Q: The target is GroES, the co-chaperonin of Chlamydia trachomatis serovar A. Its sequence is: MSDQATTLKIKPLGDRILVKREEEASTARGGIILPDTAKKKQDRAEVLALGTGKKDDKGQQLPFEVQVGDIVLIDKYSGQELTVEGEEYVIVQMSEVIAVLQ

The starting binder is a nanobody: EVQLVESGGGVVQPGGSLRLSCAASGFTFDINVMYWYRQAAGIERELIARILYSGRAYYVDSVKGRFTISRDNSENTMYLQMNSLRAEDTGLYYCAALYNDPYTDGTTYYWGQGTLVTVSS

Predicted starting complex, target first:
Amino acid sequence: MSDQATTLKIKPLGDRILVKREEEASTARGGIILPDTAKKKQDRAEVLALGTGKKDDKGQQLPFEVQVGDIVLIDKYSGQELTVEGEEYVIVQMSEVIAVLQ
Amino acid sequence: EVQLVESGGGVVQPGGSLRLSCAASGFTFDINVMYWYRQAAGIERELIARILYSGRAYYVDSVKGRFTISRDNSENTMYLQMNSLRAEDTGLYYCAALYNDPYTDGTTYYWGQGTLVTVSS
């Protein structure tokens, strides 16, 4: 590692949030080691950034229902997936967040 | 300058305990999430625990019930209490932080240098 910090320069717009899905580690199942292509995408994701926000019809800022660091449950097929420097992220709208895990 | 400094590593016998600390300095605002990772020789660095600013904590299965993460937000310090240590817990333990400055773009991960934990008879 050549530096002590990694900065993500991705700012979601509107009511979108940037998340990173939790990875299931490559582990043996019934004594058989699974290949990386068998890893399952998790429905759980960590919130990394909040968007710029949305305003209602009266111009008032609508608050986000999540905060950076929350673990959320999202639909497996929701959002826009993107890859930055070999790491996968997802941008989802607040309406695509099913729950905040507590 | 932003810094994360781990301490508390050492040599301990199986079944023993250690308490690690991670002191964070140079941050203007609250740190959103703090993490402990560990890296055994020849293995990729793995997340073992994380704690939100609120104090809510998450653990991987291999350390649940044995390790306790905590943080003191007034001192910007995170701790890892490790009990019932096993040989497989041997490794270099890293502190990490997720920080989103409300006045700048982006989200930044910071890493410490690590503190060595050796569990041997």

Where does it sit?

A: On a site made largely of strands, around target residues Gln4 to Leu8, Glu46 to Ala49, Val68 to Ile71 and the C-terminus. Numbering is sequential along each chain, not by an antibody scheme. All structures and binding outcomes here are computed predictions, not measurements.

Q: With that nanobody as the baseline, can a Tyr35His, Leu98Phe, Tyr109Asn mutant out-bind it?

A: Tyr35 in CDR1 hydrogen-bonds to target Glu46. In CDR3, Leu98 rests against target Leu48 and Val68, and Tyr109 pairs backbones with target Thr6. The mutant is predicted to fall far short. It has no reliable pose, so the cause is unclear.

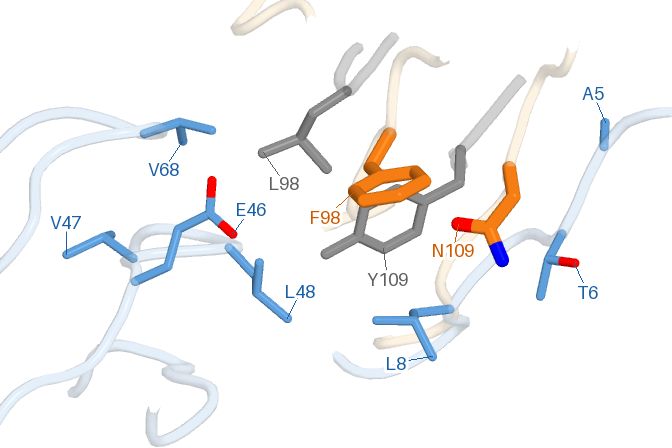
Tyr109Asn and Leu98Phe overlaid on the baseline pose near target Thr6, Leu48 and Val68, with old side chains gray, new ones orange and target residues blue. Each close-up shows one of several predicted models, with close polar atoms joined by dashes; the discussion ignores those that don't recur across predictions.

Q: Do Val33Asn, Arg50Met and Thr107Tyr together gain affinity?

A: Val33 touches target Gly69, Arg50 forms a salt bridge with target Glu46, and Thr107 hydrogen-bonds to the target backbone at Leu8 and Leu48. No, predicted affinity drops sharply. No convincing pose emerges, though lost charge pairing or crowding by tyrosine could contribute.

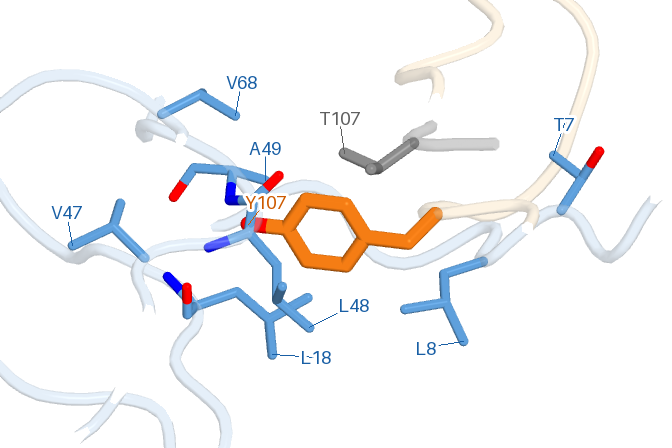
Thr107Tyr overlaid on the baseline pose near target Leu8, Leu48 and Ala49.

Q: Thr107Ile with Tyr109Lys: good idea or bad for binding?

A: Both old residues pair with the target's N-terminal strand, and Thr107 also contacts target Leu48. Good idea: predicted affinity rises, and this becomes the baseline. The backbone pairing survives, while Ile107 trades target Leu48 for Ala49. Isoleucine may suit that nonpolar patch, but either substitution could be responsible.

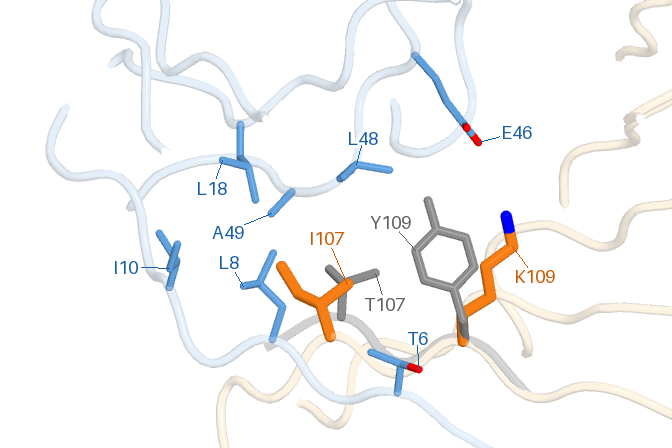
Thr107Ile and Tyr109Lys with target Thr6, Leu8, Leu48 and Ala49.

Q: Suppose someone swaps in Asn32Asp, Tyr99Asp and Asp105Gly. Is that an upgrade?

A: Asn32 leans on target Val68, Tyr99 has no steady partner, and Asp105 makes a salt bridge with target Lys11. Yes, it is a predicted upgrade, and all three carry forward. Asp32 still meets target Val68, Asp99 remains unengaged, and Gly105 only grazes the target. Binder Ser54 gains a hydrogen bond to target Gln67, so the benefit may be indirect.

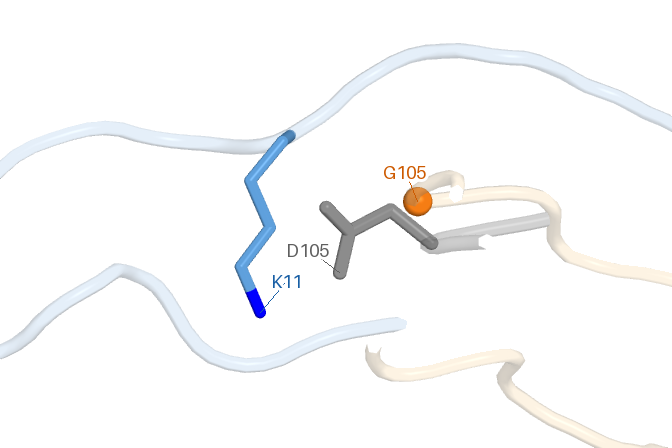
Asp105Gly beside target Lys11.

Q: Can a Leu52Ile, Tyr53Ser, Lys109Tyr mutant beat this baseline?

A: Leu52 in CDR2 covers target Gln67 through Asp70, Tyr53 has no lasting contact, and Lys109 pairs with target Thr6. No, it falls short in the prediction. Ile52 reaches only target Gln67 and Gly69, Ser53 brushes that glutamine, and Tyr109 keeps the pairing. Binder Tyr58 also loses contacts. Isoleucine's branching may fit less well, though its effect is not isolated.

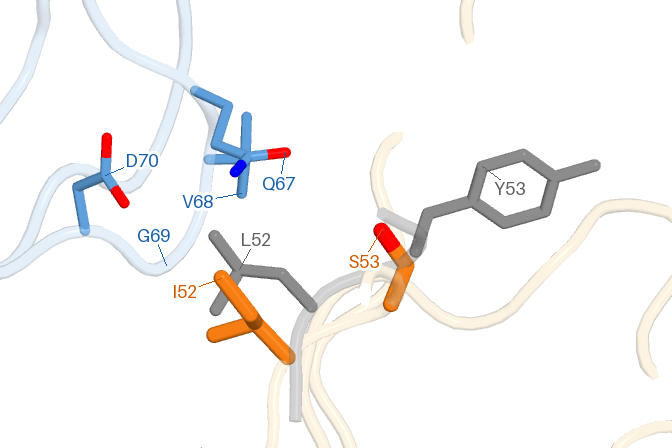
Leu52Ile and Tyr53Ser against target Gln67 through Asp70.

Q: Are Thr104Tyr and Gly105Phe a gain-of-affinity pair?

A: Thr104 has no stable contact, and Gly105 skims target Leu8 through Ile10. No, they greatly reduce predicted affinity. Tyr104 hydrogen-bonds to target Lys9 and Phe105 lies against target Lys11, but binder Leu52 and Tyr58 lose contacts. Accommodating two rings in CDR3 may shift CDR2.

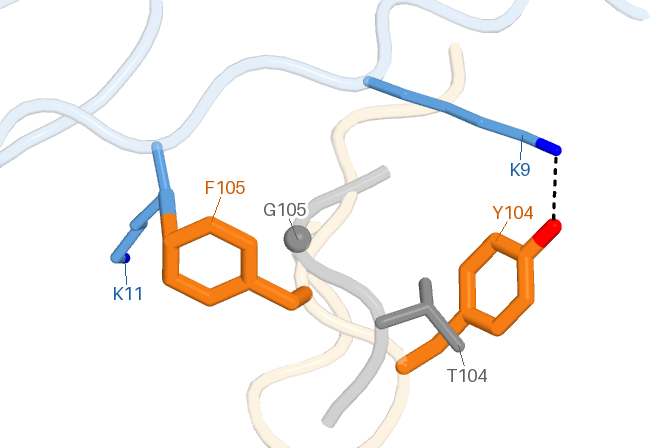
Thr104Tyr and Gly105Phe with target Lys9 and Lys11.

Q: Lys109Leu alone: good idea or bad?

A: Lys109 holds target Thr6 through its backbone. Bad idea; modelled binding drops steeply. Leu109 retains that bond, although binder Leu52 and Tyr58 lose some contacts. The side chain appears to matter, but its local contacts do not show why.

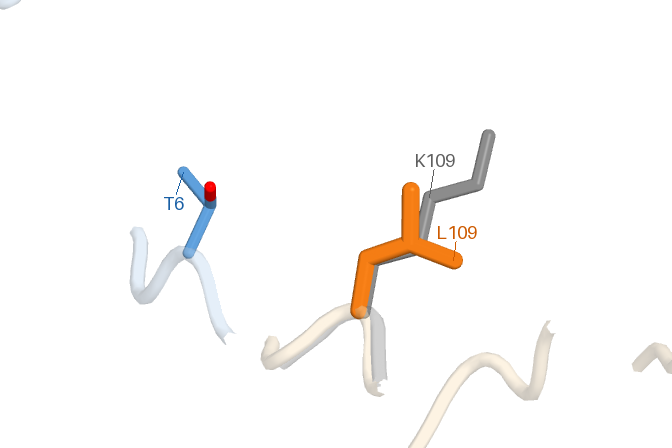
Lys109Leu beside target Thr6.

Q: Would swapping in Tyr35Phe and Tyr110Ser be an upgrade?

A: Tyr35 hydrogen-bonds to target Glu46, and Tyr110 sits against target Ala5. No, a large downgrade is predicted, with no dependable pose. Phenylalanine lacks the hydroxyl that can bond to a carboxylate, and serine lacks a ring for packing. Either loss could matter.

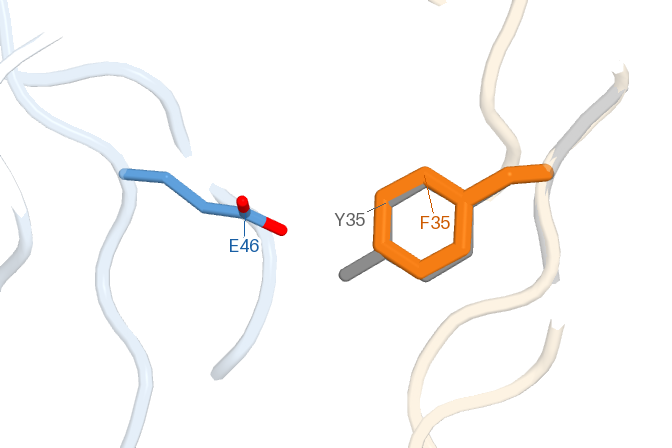
Tyr35Phe overlaid on the baseline pose beside target Glu46.

Q: Can Leu52Ser with Ile107Met out-bind the baseline?

A: Leu52 spans target Gln67 through Asp70, while Ile107 nestles against target Leu8 and Ala49. No, computed binding falls far short. The pose is uncertain, but small, polar serine may give up packing, and flexible methionine may fit less snugly.

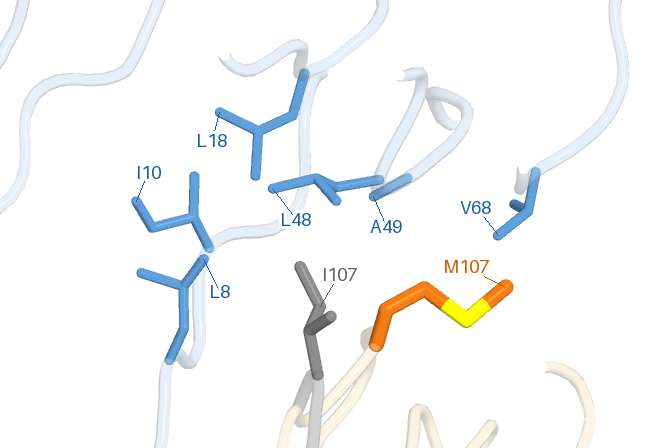
Ile107Met among target Leu8, Ile10, Leu48 and Ala49.

Q: Does affinity improve with Asp32Asn and Lys109Tyr?

A: Asp32 contacts target Val68, and Lys109 pairs with target Thr6. No, restoring these starting residues lowers predicted affinity greatly. Both contacts persist, but binder Val33 and Leu52 slip off target Val68. Each substitution removes a charge, which might affect how the nanobody settles.

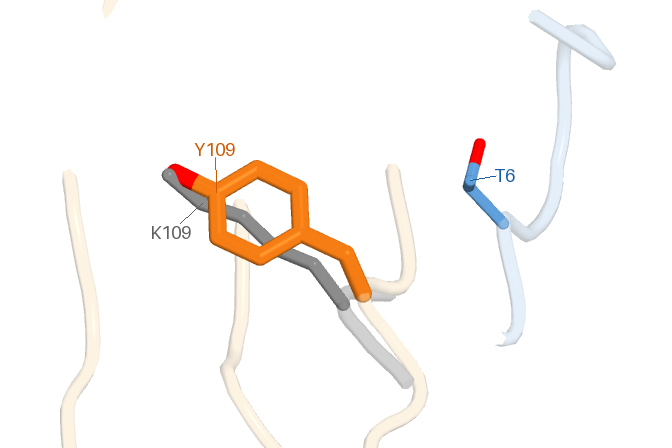
Lys109Tyr next to target Thr6.

Q: Is Arg56Lys a good idea or a bad one?

A: Arg56 in CDR2 forms a salt bridge with target Asp70. A good one: expected affinity rises, making this the baseline. Lys56 keeps the bridge, hydrogen-bonds to the backbone of target Leu101 and takes over from binder Tyr58 against target Gln102. Its smaller charged tip may fit better beside the target's C-terminus.

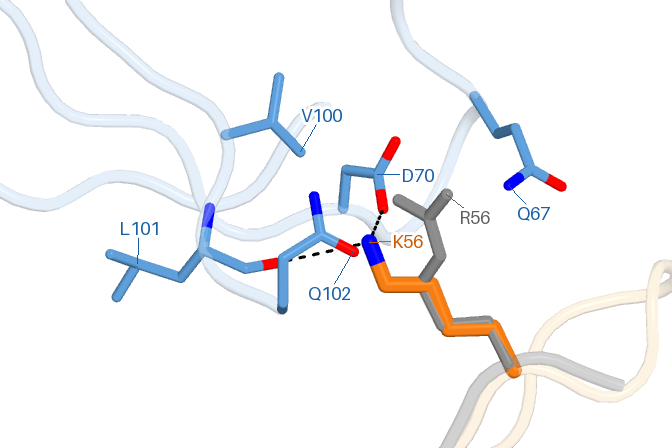
Arg56Lys with target Asp70, Leu101 and Gln102.

Q: Suppose Ser54Lys and Tyr58His go in. An upgrade?

A: Ser54 hydrogen-bonds to target Gln67, while Tyr58 both packs and hydrogen-bonds with target Asp70, Ile71 and Leu101. No, the prediction is a severe downgrade. Lys54 finds no steady partner, and His58 keeps only the packing against target Ile71. Losing this CDR2 network is the likely cause, with neither substitution singled out.

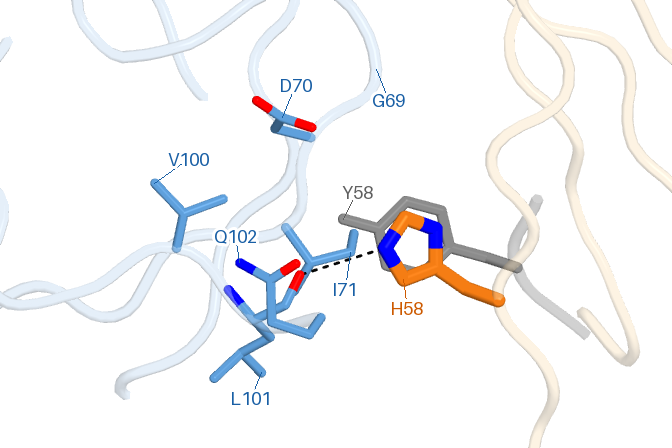
Tyr58His near target Asp70, Ile71 and Leu101.

Q: With Lys56 in place, can the Lys109Leu mutant outdo the baseline?

A: Lys109 still pairs with target Thr6. No, predicted binding again falls far short. Leucine preserves the backbone bond and the other contacts hold, so they leave the drop unexplained.

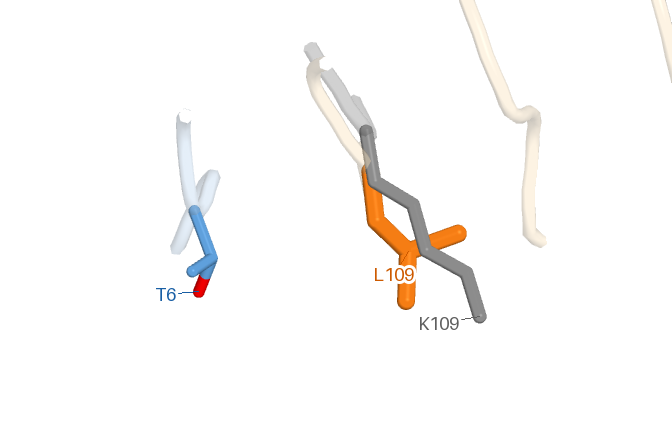
Lys109Leu alongside target Thr6.

Q: Is Gly105Asp a gain-of-affinity substitution?

A: Gly105 makes only glancing contact with target Leu8, Ile10 and Lys11. No, predicted affinity is about unchanged, and the baseline keeps glycine. Asp105 rests against target Lys11 without a salt bridge, a contact that seems to add little.

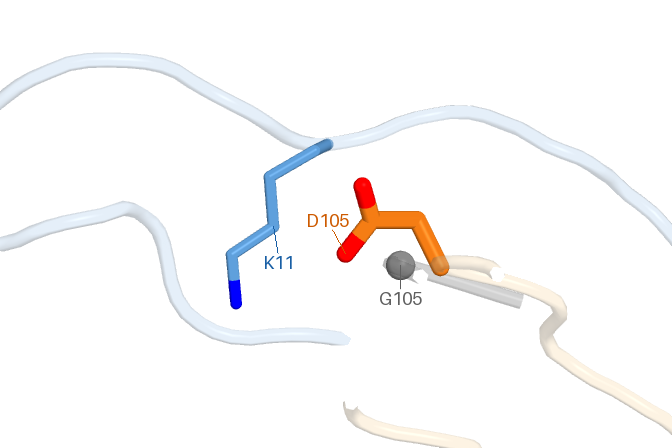
Gly105Asp beside target Lys11.

Q: Arg50Lys together with Gly105Asp: good idea or bad?

A: Arg50 in CDR2 bridges to target Glu46 and touches target Ile71, while Gly105 hardly engages. Good idea: modelled affinity rises, and both enter the baseline. Lys50 keeps those partners and adds a hydrogen bond to the backbone of target Gly69; Asp105 meets target Lys11. Since Gly105Asp alone is neutral, lysine's fit probably supplies the gain, though the two may cooperate.

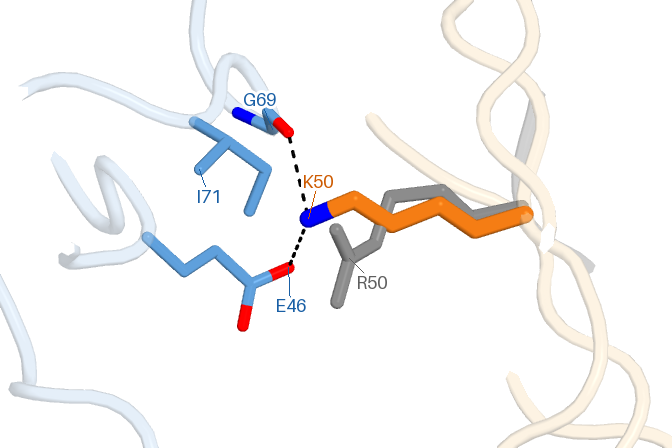
Arg50Lys with target Glu46, Gly69 and Ile71.

Q: Would Leu52Gly plus Leu98Lys upgrade binding?

A: Leu52 lies across target Gln67 through Asp70, and Leu98 meets target Leu48. No, it is a major predicted downgrade, without a trustworthy pose. Glycine removes a packing side chain, and lysine brings charge to a nonpolar contact. Both are plausible costs.

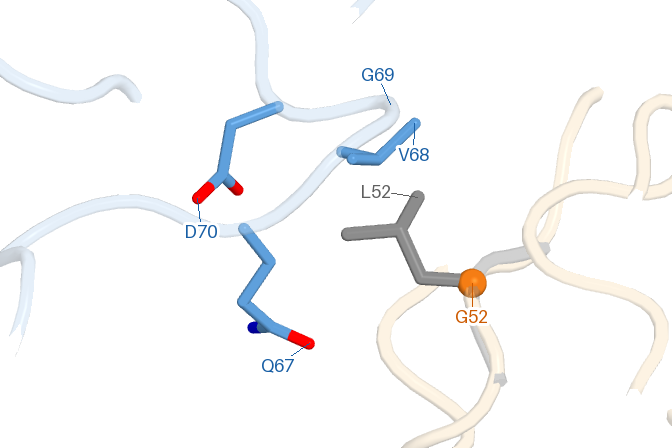
Leu52Gly overlaid on the baseline pose near target Gln67 through Asp70.

Q: Can Lys109Leu improve on the baseline that carries Lys50 and Asp105?

A: Lys109 again bonds backbone to backbone with target Thr6. No, the mutant is predicted to bind less well. Leu109 makes the same bond, so the contacts offer no explanation.

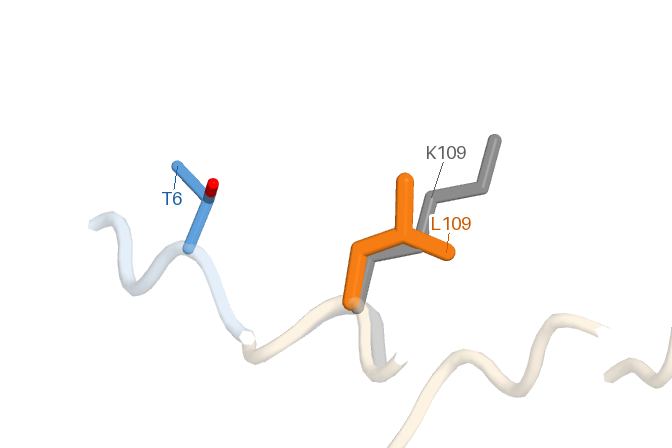
Lys109Leu with target Thr6.

Q: Which design ranks best overall?

A: The one carrying Asn32Asp, Arg50Lys, Arg56Lys, Tyr99Asp, Thr107Ile and Tyr109Lys, with position 105 back at its starting aspartate. It is predicted to bind far better than the start, with a confidently modelled interface. Its sequence is: EVQLVESGGGVVQPGGSLRLSCAASGFTFDIDVMYWYRQAAGIERELIAKILYSGKAYYVDSVKGRFTISRDNSENTMYLQMNSLRAEDTGLYYCAALDNDPYTDGITKYWGQGTLVTVSS

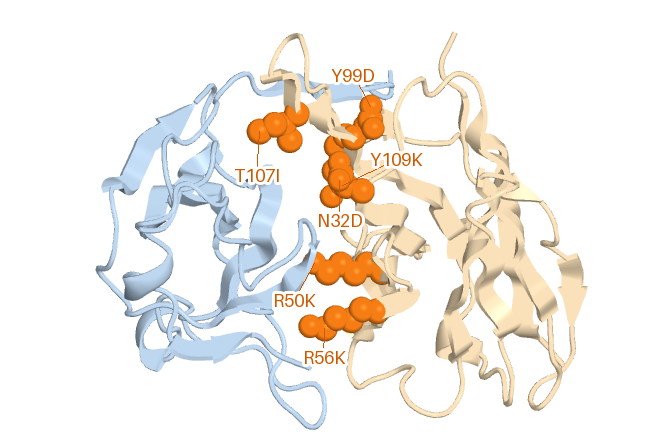
The whole final complex, with the target pale blue, the binder pale orange and side chains that differ from the start as orange spheres.

Q: What does this target want from a binder?

A: The predictions favor a binder whose backbone at 107, 109 and 111 pairs with target Leu8, Thr6 and Gln4. Lysine beats leucine at binder position 109 in every background tried, although its modelled contact is through the backbone. They also favor lysine over arginine at binder positions 50 and 56, facing target Glu46 and Asp70, with the cleaner evidence at 56.

Less certainly, because these positions change only in groups, they favor binder Tyr35 and Tyr58 for combined hydrogen bonding and packing, Ser54 for its bond to target Gln67, and nonpolar Leu52, Leu98 and Ile107 for close fit. Binder Asp32 and Asp99 come as a pair, and position 105 accepts glycine or aspartate.

On the binder, the predictions argue against paired aromatic rings at 104 and 105, and against combinations that shrink Leu52, replace the contacting tyrosines at 35, 58 or 110, or put a charge at 98.